Scientist: The target is a bacteriophage protein from Yersiniaceae: MRELKPNEQINRLSGAVKDMDCLSRQALSEIVAITDLLLHWMESPECYHHIDKVADALTLISYRAQETIDNVGREAESVGCEYVDHDRERRHAAAHQYKTGRGEHA

The starting design is a 68-residue minibinder: GDDDEVADRKAALRKKMMEAIEELEPDETLQSALRFLLRILDETDDEEMIDPMEFVLFILESWAERQR

Computed backbone of the complex, before any changes:
Amino acid sequence: MRELKPNEQINRLSGAVKDMDCLSRQALSEIVAITDLLLHWMESPECYHHIDKVADALTLISYRAQETIDNVGREAESVGCEYVDHDRERRHAAAHQYKTGRGEHA
Amino acid sequence: GDDDEVADRKAALRKKMMEAIEELEPDETLQSALRFLLRILDETDDEEMIDPMEFVLFILESWAERQR
């Protein structure tokens, strides 16, 4: 297995950062646009005849946001830089230690 | 059946989105909103997403009409 040279590692990291920037900026600009349109539509009294449609729009926004979270996470993971919730990991480690300590014999 | 109905509704929705691209004046909000819709349309076969996409296209067209 060949060890990566420093410039090859920098190129991998730079590519991932560029991809995450592109993914994030595109998704956020799209969400801003939909949010602006929805807020503008809600300035009309007519919207109160269809208030349940707000939930529909929020569903699409949530879908797009989650898709972007997943895609950005995949890019970060591909270069070993995945976001980790340290408090959750500490809770998992404590639970694991308790379980193995109770079943462990040396 | 139901898969045929979803495909028909997606095709009709795509046609409306493409017409909107051709007819609406380019501006950043409209272009971003259409990109939003087309991306979701291409990524999902979930019937539950069709009505929401139709609604968002409706408010997009209403907003564009006010700008004329």

Where do they meet?

Colleague: Binder helices 2 and 3 lie against a helical target surface. Target Ile34, Leu37, Leu38, Trp41 and Leu60 form a hydrophobic patch, bordered by charged residues such as Glu30, Asp56 and Arg64. All structures and binding outcomes here are computed predictions, not assay measurements.

Scientist: Binder Arg35, in helix 2, rests against target Glu30, and Pro52, in helix 3, against target Asp56 and Leu60. Does Arg35Leu+Pro52Arg bind better?

Colleague: No, it is predicted to bind far worse, with no reliable placement. Losing a charge near an acid could hurt, as could crowding proline's spot.

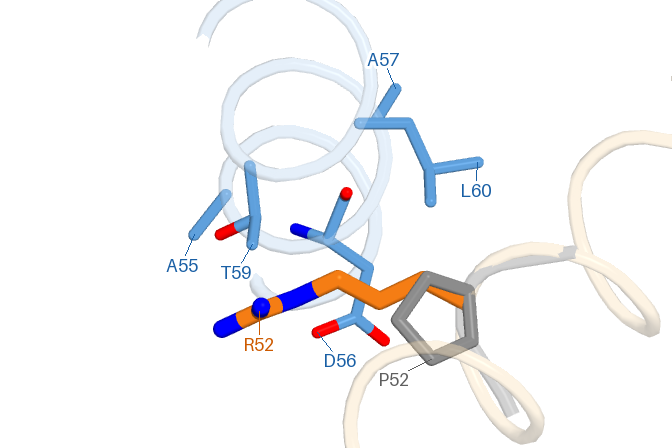
Pro52Arg overlaid on the earlier pose near target Asp56 and Leu60, with the old side chain gray, the new orange and target residues blue. Only one of the repeated predictions is pictured each time, with dashes for its possible hydrogen bonds; the discussion ignores those that don't recur across predictions.

Scientist: In helix 2, Leu37 grazes target Leu60, while Arg39 meets target Arg64 and forms a salt bridge with target Glu30. How does Leu37Phe+Arg39Tyr+Pro52Phe change binding?

Colleague: It sharply erodes predicted binding, leaving the pose uncertain. Three new rings may be too bulky, and tyrosine cannot form that salt bridge.

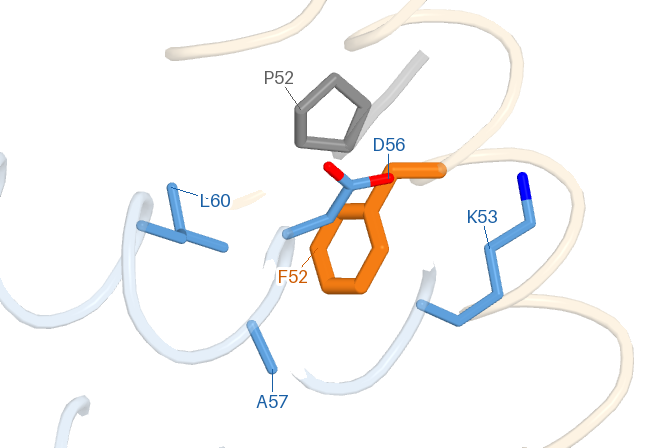
Pro52Phe near target Lys53, Asp56, Ala57 and Leu60.

Scientist: Phe58, in helix 3, just brushes target Trp41. Is Phe58Leu better, worse or the same?

Colleague: About the same, as modelled. Leucine makes no lasting target contact, so the ring probably contributes little. We keep the starting design.

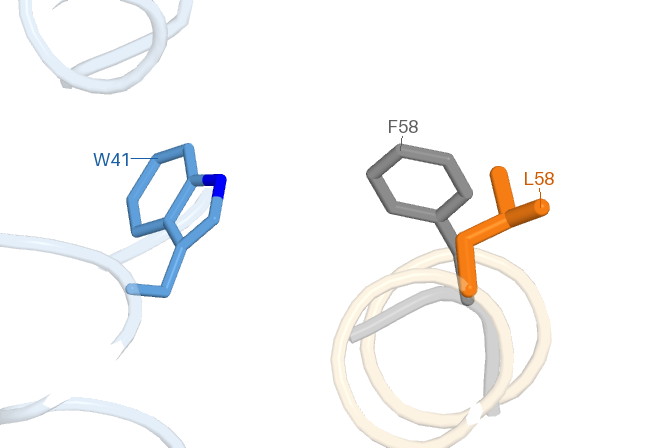
Phe58Leu beside target Trp41.

Scientist: What do you expect from Arg35Tyr alone, next to target Glu30?

Colleague: Probably much diminished binding, and no dependable pose emerges. This isolates position 35, where a long, positive side chain seems to suit the acidic neighbor.

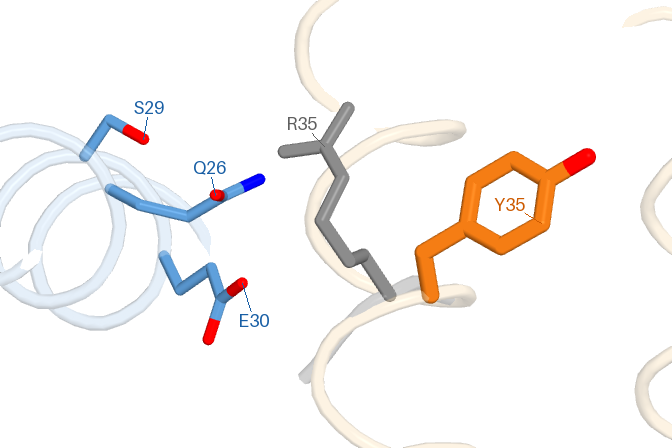
Arg35Tyr overlaid on the earlier pose near target Gln26, Ser29 and Glu30.

Scientist: Ile59, in helix 3, nestles against target Leu37, Leu38 and Trp41. Say we engineer in Ile59Met: gain, loss or no real change?

Colleague: A predicted loss. Methionine keeps those partners, but helix 2 contacts shift, and binder Arg35 and Phe36 both leave target Glu30. The longer chain may alter how the binder sits.

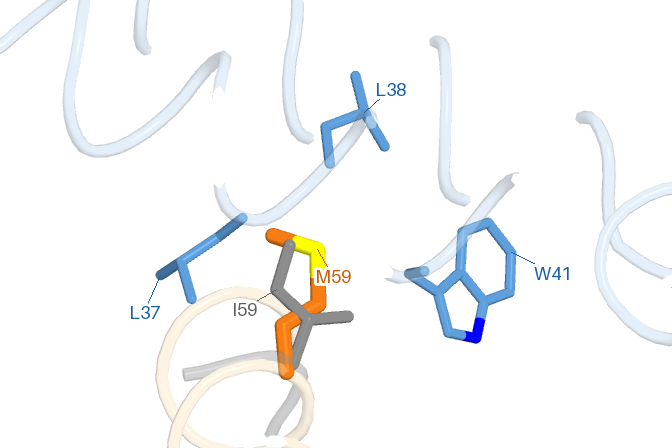
Ile59Met against target Leu37, Leu38 and Trp41.

Scientist: Asp2, in helix 1, has no regular target partner, while Met49, in helix 3, touches target Thr59 and Tyr63. Would Asp2Glu+Met49Ser+Ile59Leu be a step backward?

Colleague: Yes, predicted binding worsens and the placement is doubtful. Small, polar serine may leave target Tyr63 less covered, though the substitutions cannot be separated.

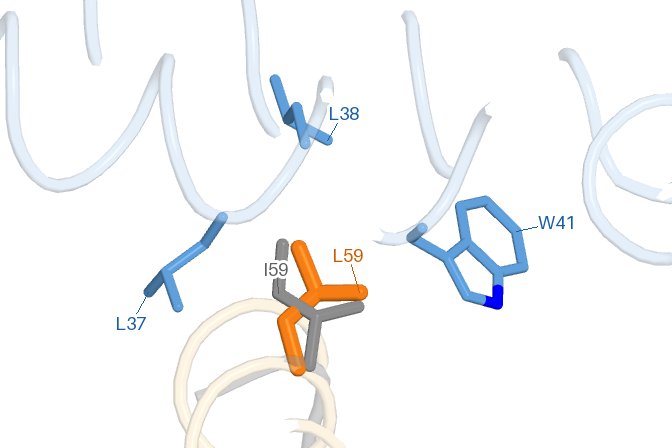
Ile59Leu near target Leu37, Leu38 and Trp41.

Scientist: Ser32, in helix 2, skims target Ser29, Glu30 and Ala33. Met53, in helix 3, lies on target Leu60. Does Ser32Asn+Met53Gln+Ile59Met bind better?

Colleague: No, far worse by prediction, without a trustworthy pose. Ile59Met already hurts alone, and a polar amide beside target Leu60 may add to the cost.

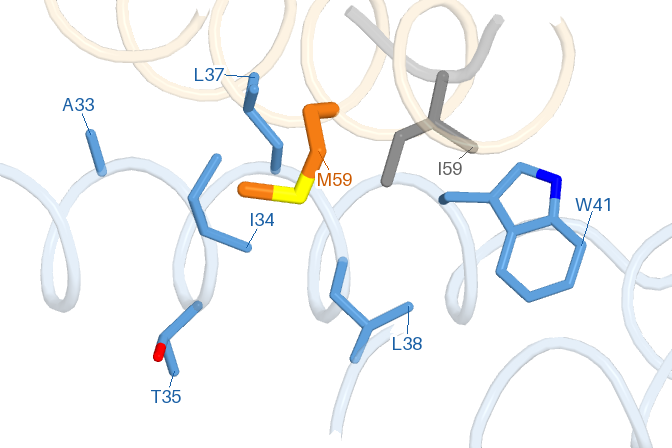
Ile59Met overlaid on the earlier pose near target Ile34, Leu37, Leu38 and Trp41.

Scientist: In helix 2, Thr29 touches target Ala33 and Leu37, and Phe36 spans target Glu30, Ile34, Leu60, Ile61 and Arg64. What does Thr29Arg+Phe36Met do?

Colleague: It erodes predicted binding. Arg29 gains a salt bridge to target Asp36 but loses target Leu37, and Met36 misses target Ile61. The new charge pair apparently cannot repay the lost packing.

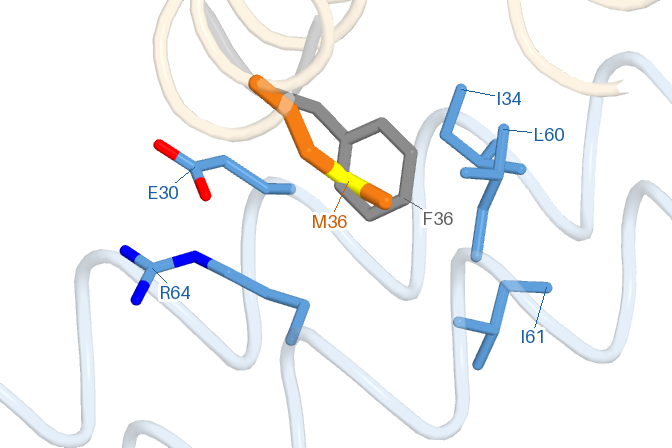
Phe36Met among target Glu30, Ile34, Leu60, Ile61 and Arg64.

Scientist: Like Asp2, loop residue Glu25 has no stable target contact. How does Asp2Glu+Glu25Lys+Ser32Asn compare with the best design so far?

Colleague: Better, as predicted, and all three are carried forward. Asn32 settles against target Ser29, while Glu2 and Lys25 still lack partners. The firmer edge contact may help, as may the charge reversal, but neither is isolated.

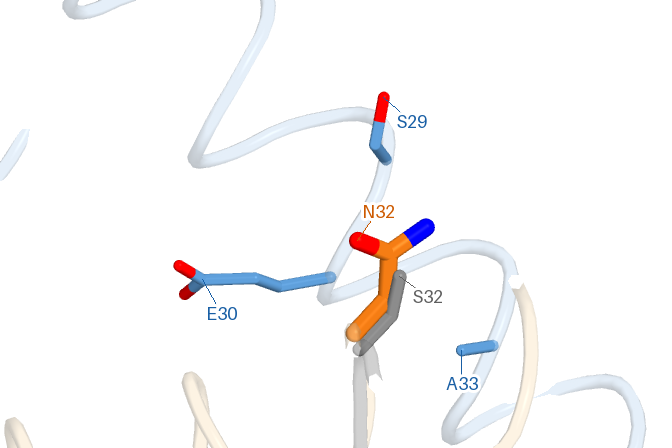
Ser32Asn beside target Ser29, Glu30 and Ala33.

Scientist: Glu48, in helix 3, has no steady partner, whereas Ile59 still sits on the hydrophobic patch. What is expected of Glu48Arg+Ile59Leu?

Colleague: Probably diminished binding. Leu59 keeps isoleucine's partners and Arg48 finds none, but binder Asn32, Arg35 and Phe36 lose target Ser29, Glu30 and Ile61, respectively. Helix 2 may sit less snugly, through either substitution.

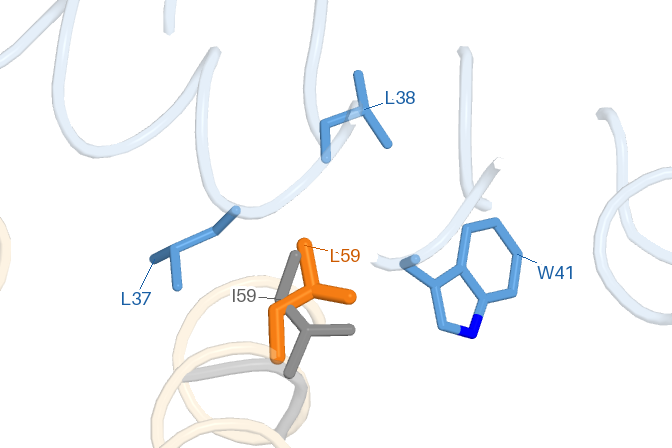
Ile59Leu against target Leu37, Leu38 and Trp41.

Scientist: Arg35 and Phe36 both touch target Glu30, with the ring also reaching the hydrophobic patch. Say we make Arg35Lys+Phe36Tyr: gain, loss or neither?

Colleague: A large predicted loss, with no convincing pose. Tyrosine's hydroxyl may be hard to bury, or lysine's charge may not replace arginine's broad tip.

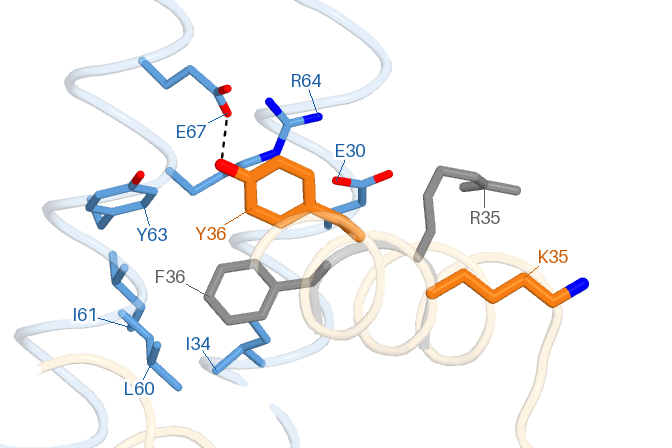
Arg35Lys+Phe36Tyr near target Glu30, Ile34, Leu60 and Arg64.

Scientist: Val56 touches target Ala57 and Leu60, one helical turn from Ile59. Would Val56Leu+Ile59Leu be a step backward?

Colleague: No, a predicted step forward, and both stay. Leu56 leaves target Leu60 but reaches target Ile34 and Leu38, keeping Ala57. Leu59 holds target Leu38 and Trp41. The pair may fill the patch better, and since Ile59Leu also appears in poorer mutants, its value may depend on context.

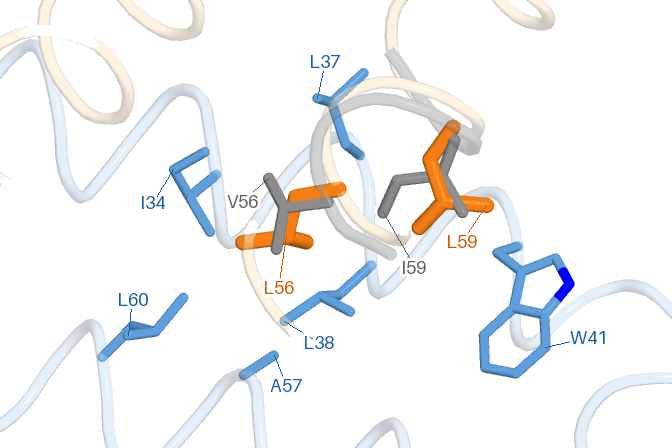
Val56Leu+Ile59Leu among target Ile34, Leu37, Leu38, Trp41 and Ala57.

Scientist: Along helix 3, Phe55 contacts target Trp41 and Lys53, Leu59 shares that tryptophan, and Arg66 hydrogen-bonds to target His40. Does Phe55His+Leu59Tyr+Arg66Met bind better?

Colleague: No, far worse in the prediction, and its position is unresolved. More polar groups around target Trp41 could be responsible, or methionine's inability to keep that hydrogen bond.

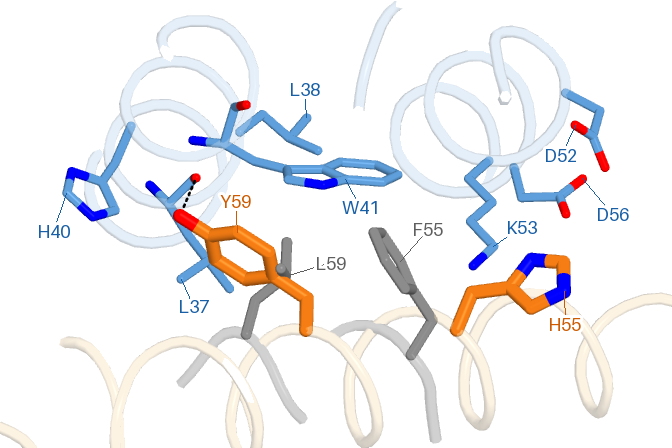
Phe55His+Leu59Tyr near target Leu37, Leu38, Trp41 and Lys53.

Scientist: Met53 now only grazes target Leu60. How does Met53Val change binding?

Colleague: It boosts predicted binding and joins the best design so far. Valine also just grazes target Leu60. Binder Glu43 gains a hydrogen bond to target Tyr63, while Leu56 loses target Ile34 and Leu38. The smaller side chain may let the helices resettle, but the contacts give no clear explanation.

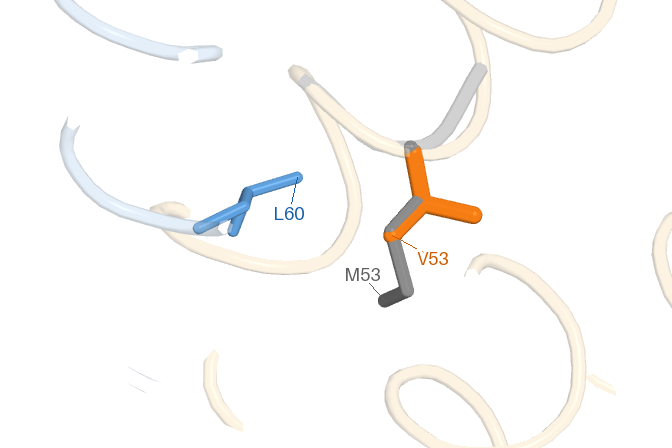
Met53Val beside target Leu60.

Scientist: Glu43, in helix 2, makes that bond close to target Glu67. Trp63, in helix 3, covers target Leu37 and His40, and terminal Arg68 has no partner. Is Glu43Ala+Trp63Lys+Arg68Gln better, worse or the same?

Colleague: Far worse, as computed. Ala43 loses the bond, Lys63 keeps only target Leu37, and Gln68 stays unengaged. Removing an acid near an acid apparently cannot offset losing the bond and the broad ring.

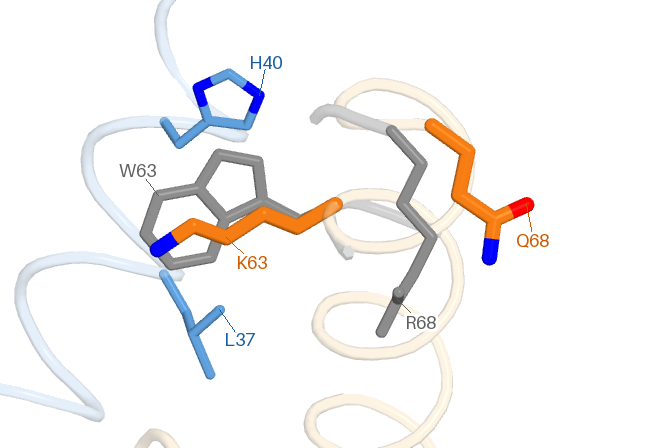
Trp63Lys+Arg68Gln with target Leu37 and His40.

Scientist: Loop residue Asp45 makes no lasting target contact, and Pro52 still meets target Asp56 and Leu60. What should we expect from Asp45Thr+Pro52Ala?

Colleague: Probably much diminished binding. Ala52 keeps both partners and Thr45 has none, yet helix 2 contacts shift, with binder Phe36 losing target Leu60. Proline or aspartate may help shape the start of helix 3.

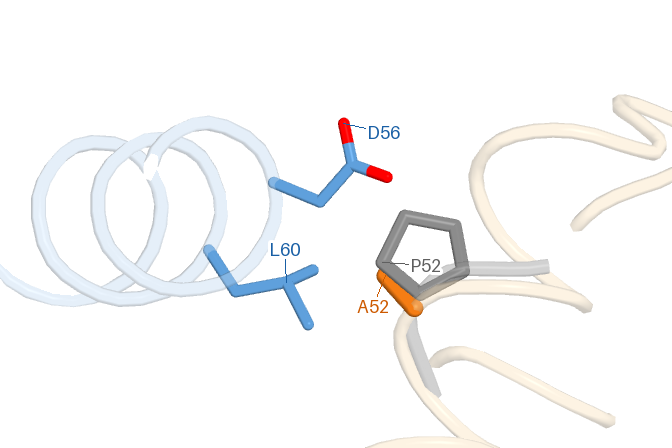
Pro52Ala against target Asp56 and Leu60.

Scientist: Leu56 now rests on target Ala57. Say we introduce Leu56Gln: gain, loss or no real change?

Colleague: A large predicted loss, with no credible placement. Glutamine is similar in size but polar, and this hydrophobic patch probably leaves its amide without hydrogen-bond partners.

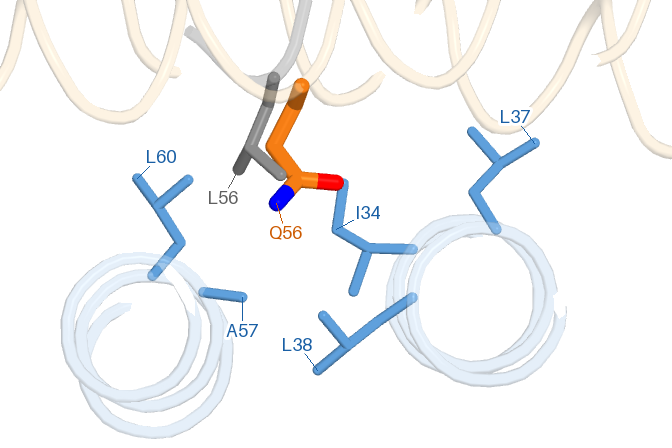
Leu56Gln near target Ile34, Leu37, Leu38, Ala57 and Leu60.

Scientist: Val6, in helix 1, has no regular target contact. Would Val6Ile be a step backward?

Colleague: No, the prediction is more like standing still. Isoleucine makes no contact either, so the extra carbon probably matters little. Valine stays.

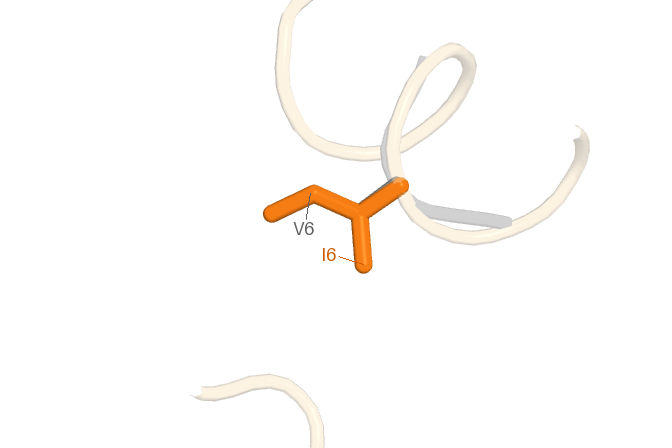
Val6Ile, with no target residue close enough to draw.

Scientist: Which design comes out best overall?

Colleague: The one carrying Asp2Glu+Glu25Lys+Ser32Asn+Met53Val+Val56Leu+Ile59Leu, which has a confidently modelled interface and is predicted to bind far better than the start: GEDDEVADRKAALRKKMMEAIEELKPDETLQNALRFLLRILDETDDEEMIDPVEFLLFLLESWAERQR

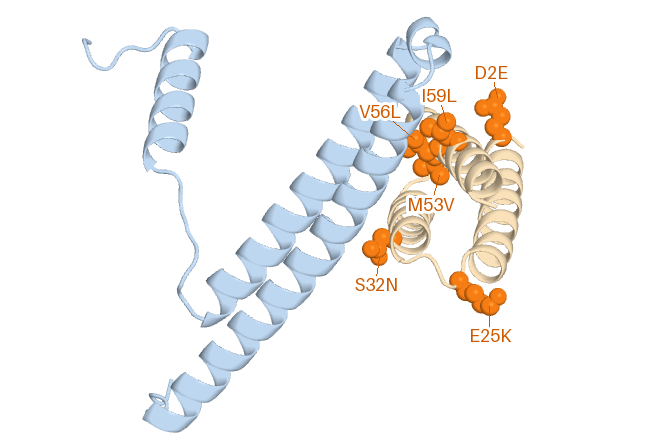
The final complex, with the target pale blue, the binder pale orange and side chains that differ from the start as orange spheres.

Scientist: So what does this target want from a binder?

Colleague: The predictions favor a closely fitted hydrophobic center: binder Phe36 and Ile40 over target Leu60, paired leucines at 56 and 59 facing target Ala57, Leu37 and Trp41, and aromatic Phe55 and Trp63 beside target Trp41 and His40. At binder position 53, compact valine is preferred to methionine.

Around the edge, they favor binder Arg35 by target Glu30, Asn32 by target Ser29, and Glu43 and Met49 at target Tyr63, with Arg39 now forming its salt bridge to target Glu67. Binder Pro52 also seems worth keeping. Several of these preferences rest on combined substitutions and remain tentative.

The clearest things to avoid, each predicted to weaken binding on its own, are tyrosine at binder position 35, methionine at 59 and polar glutamine at 56.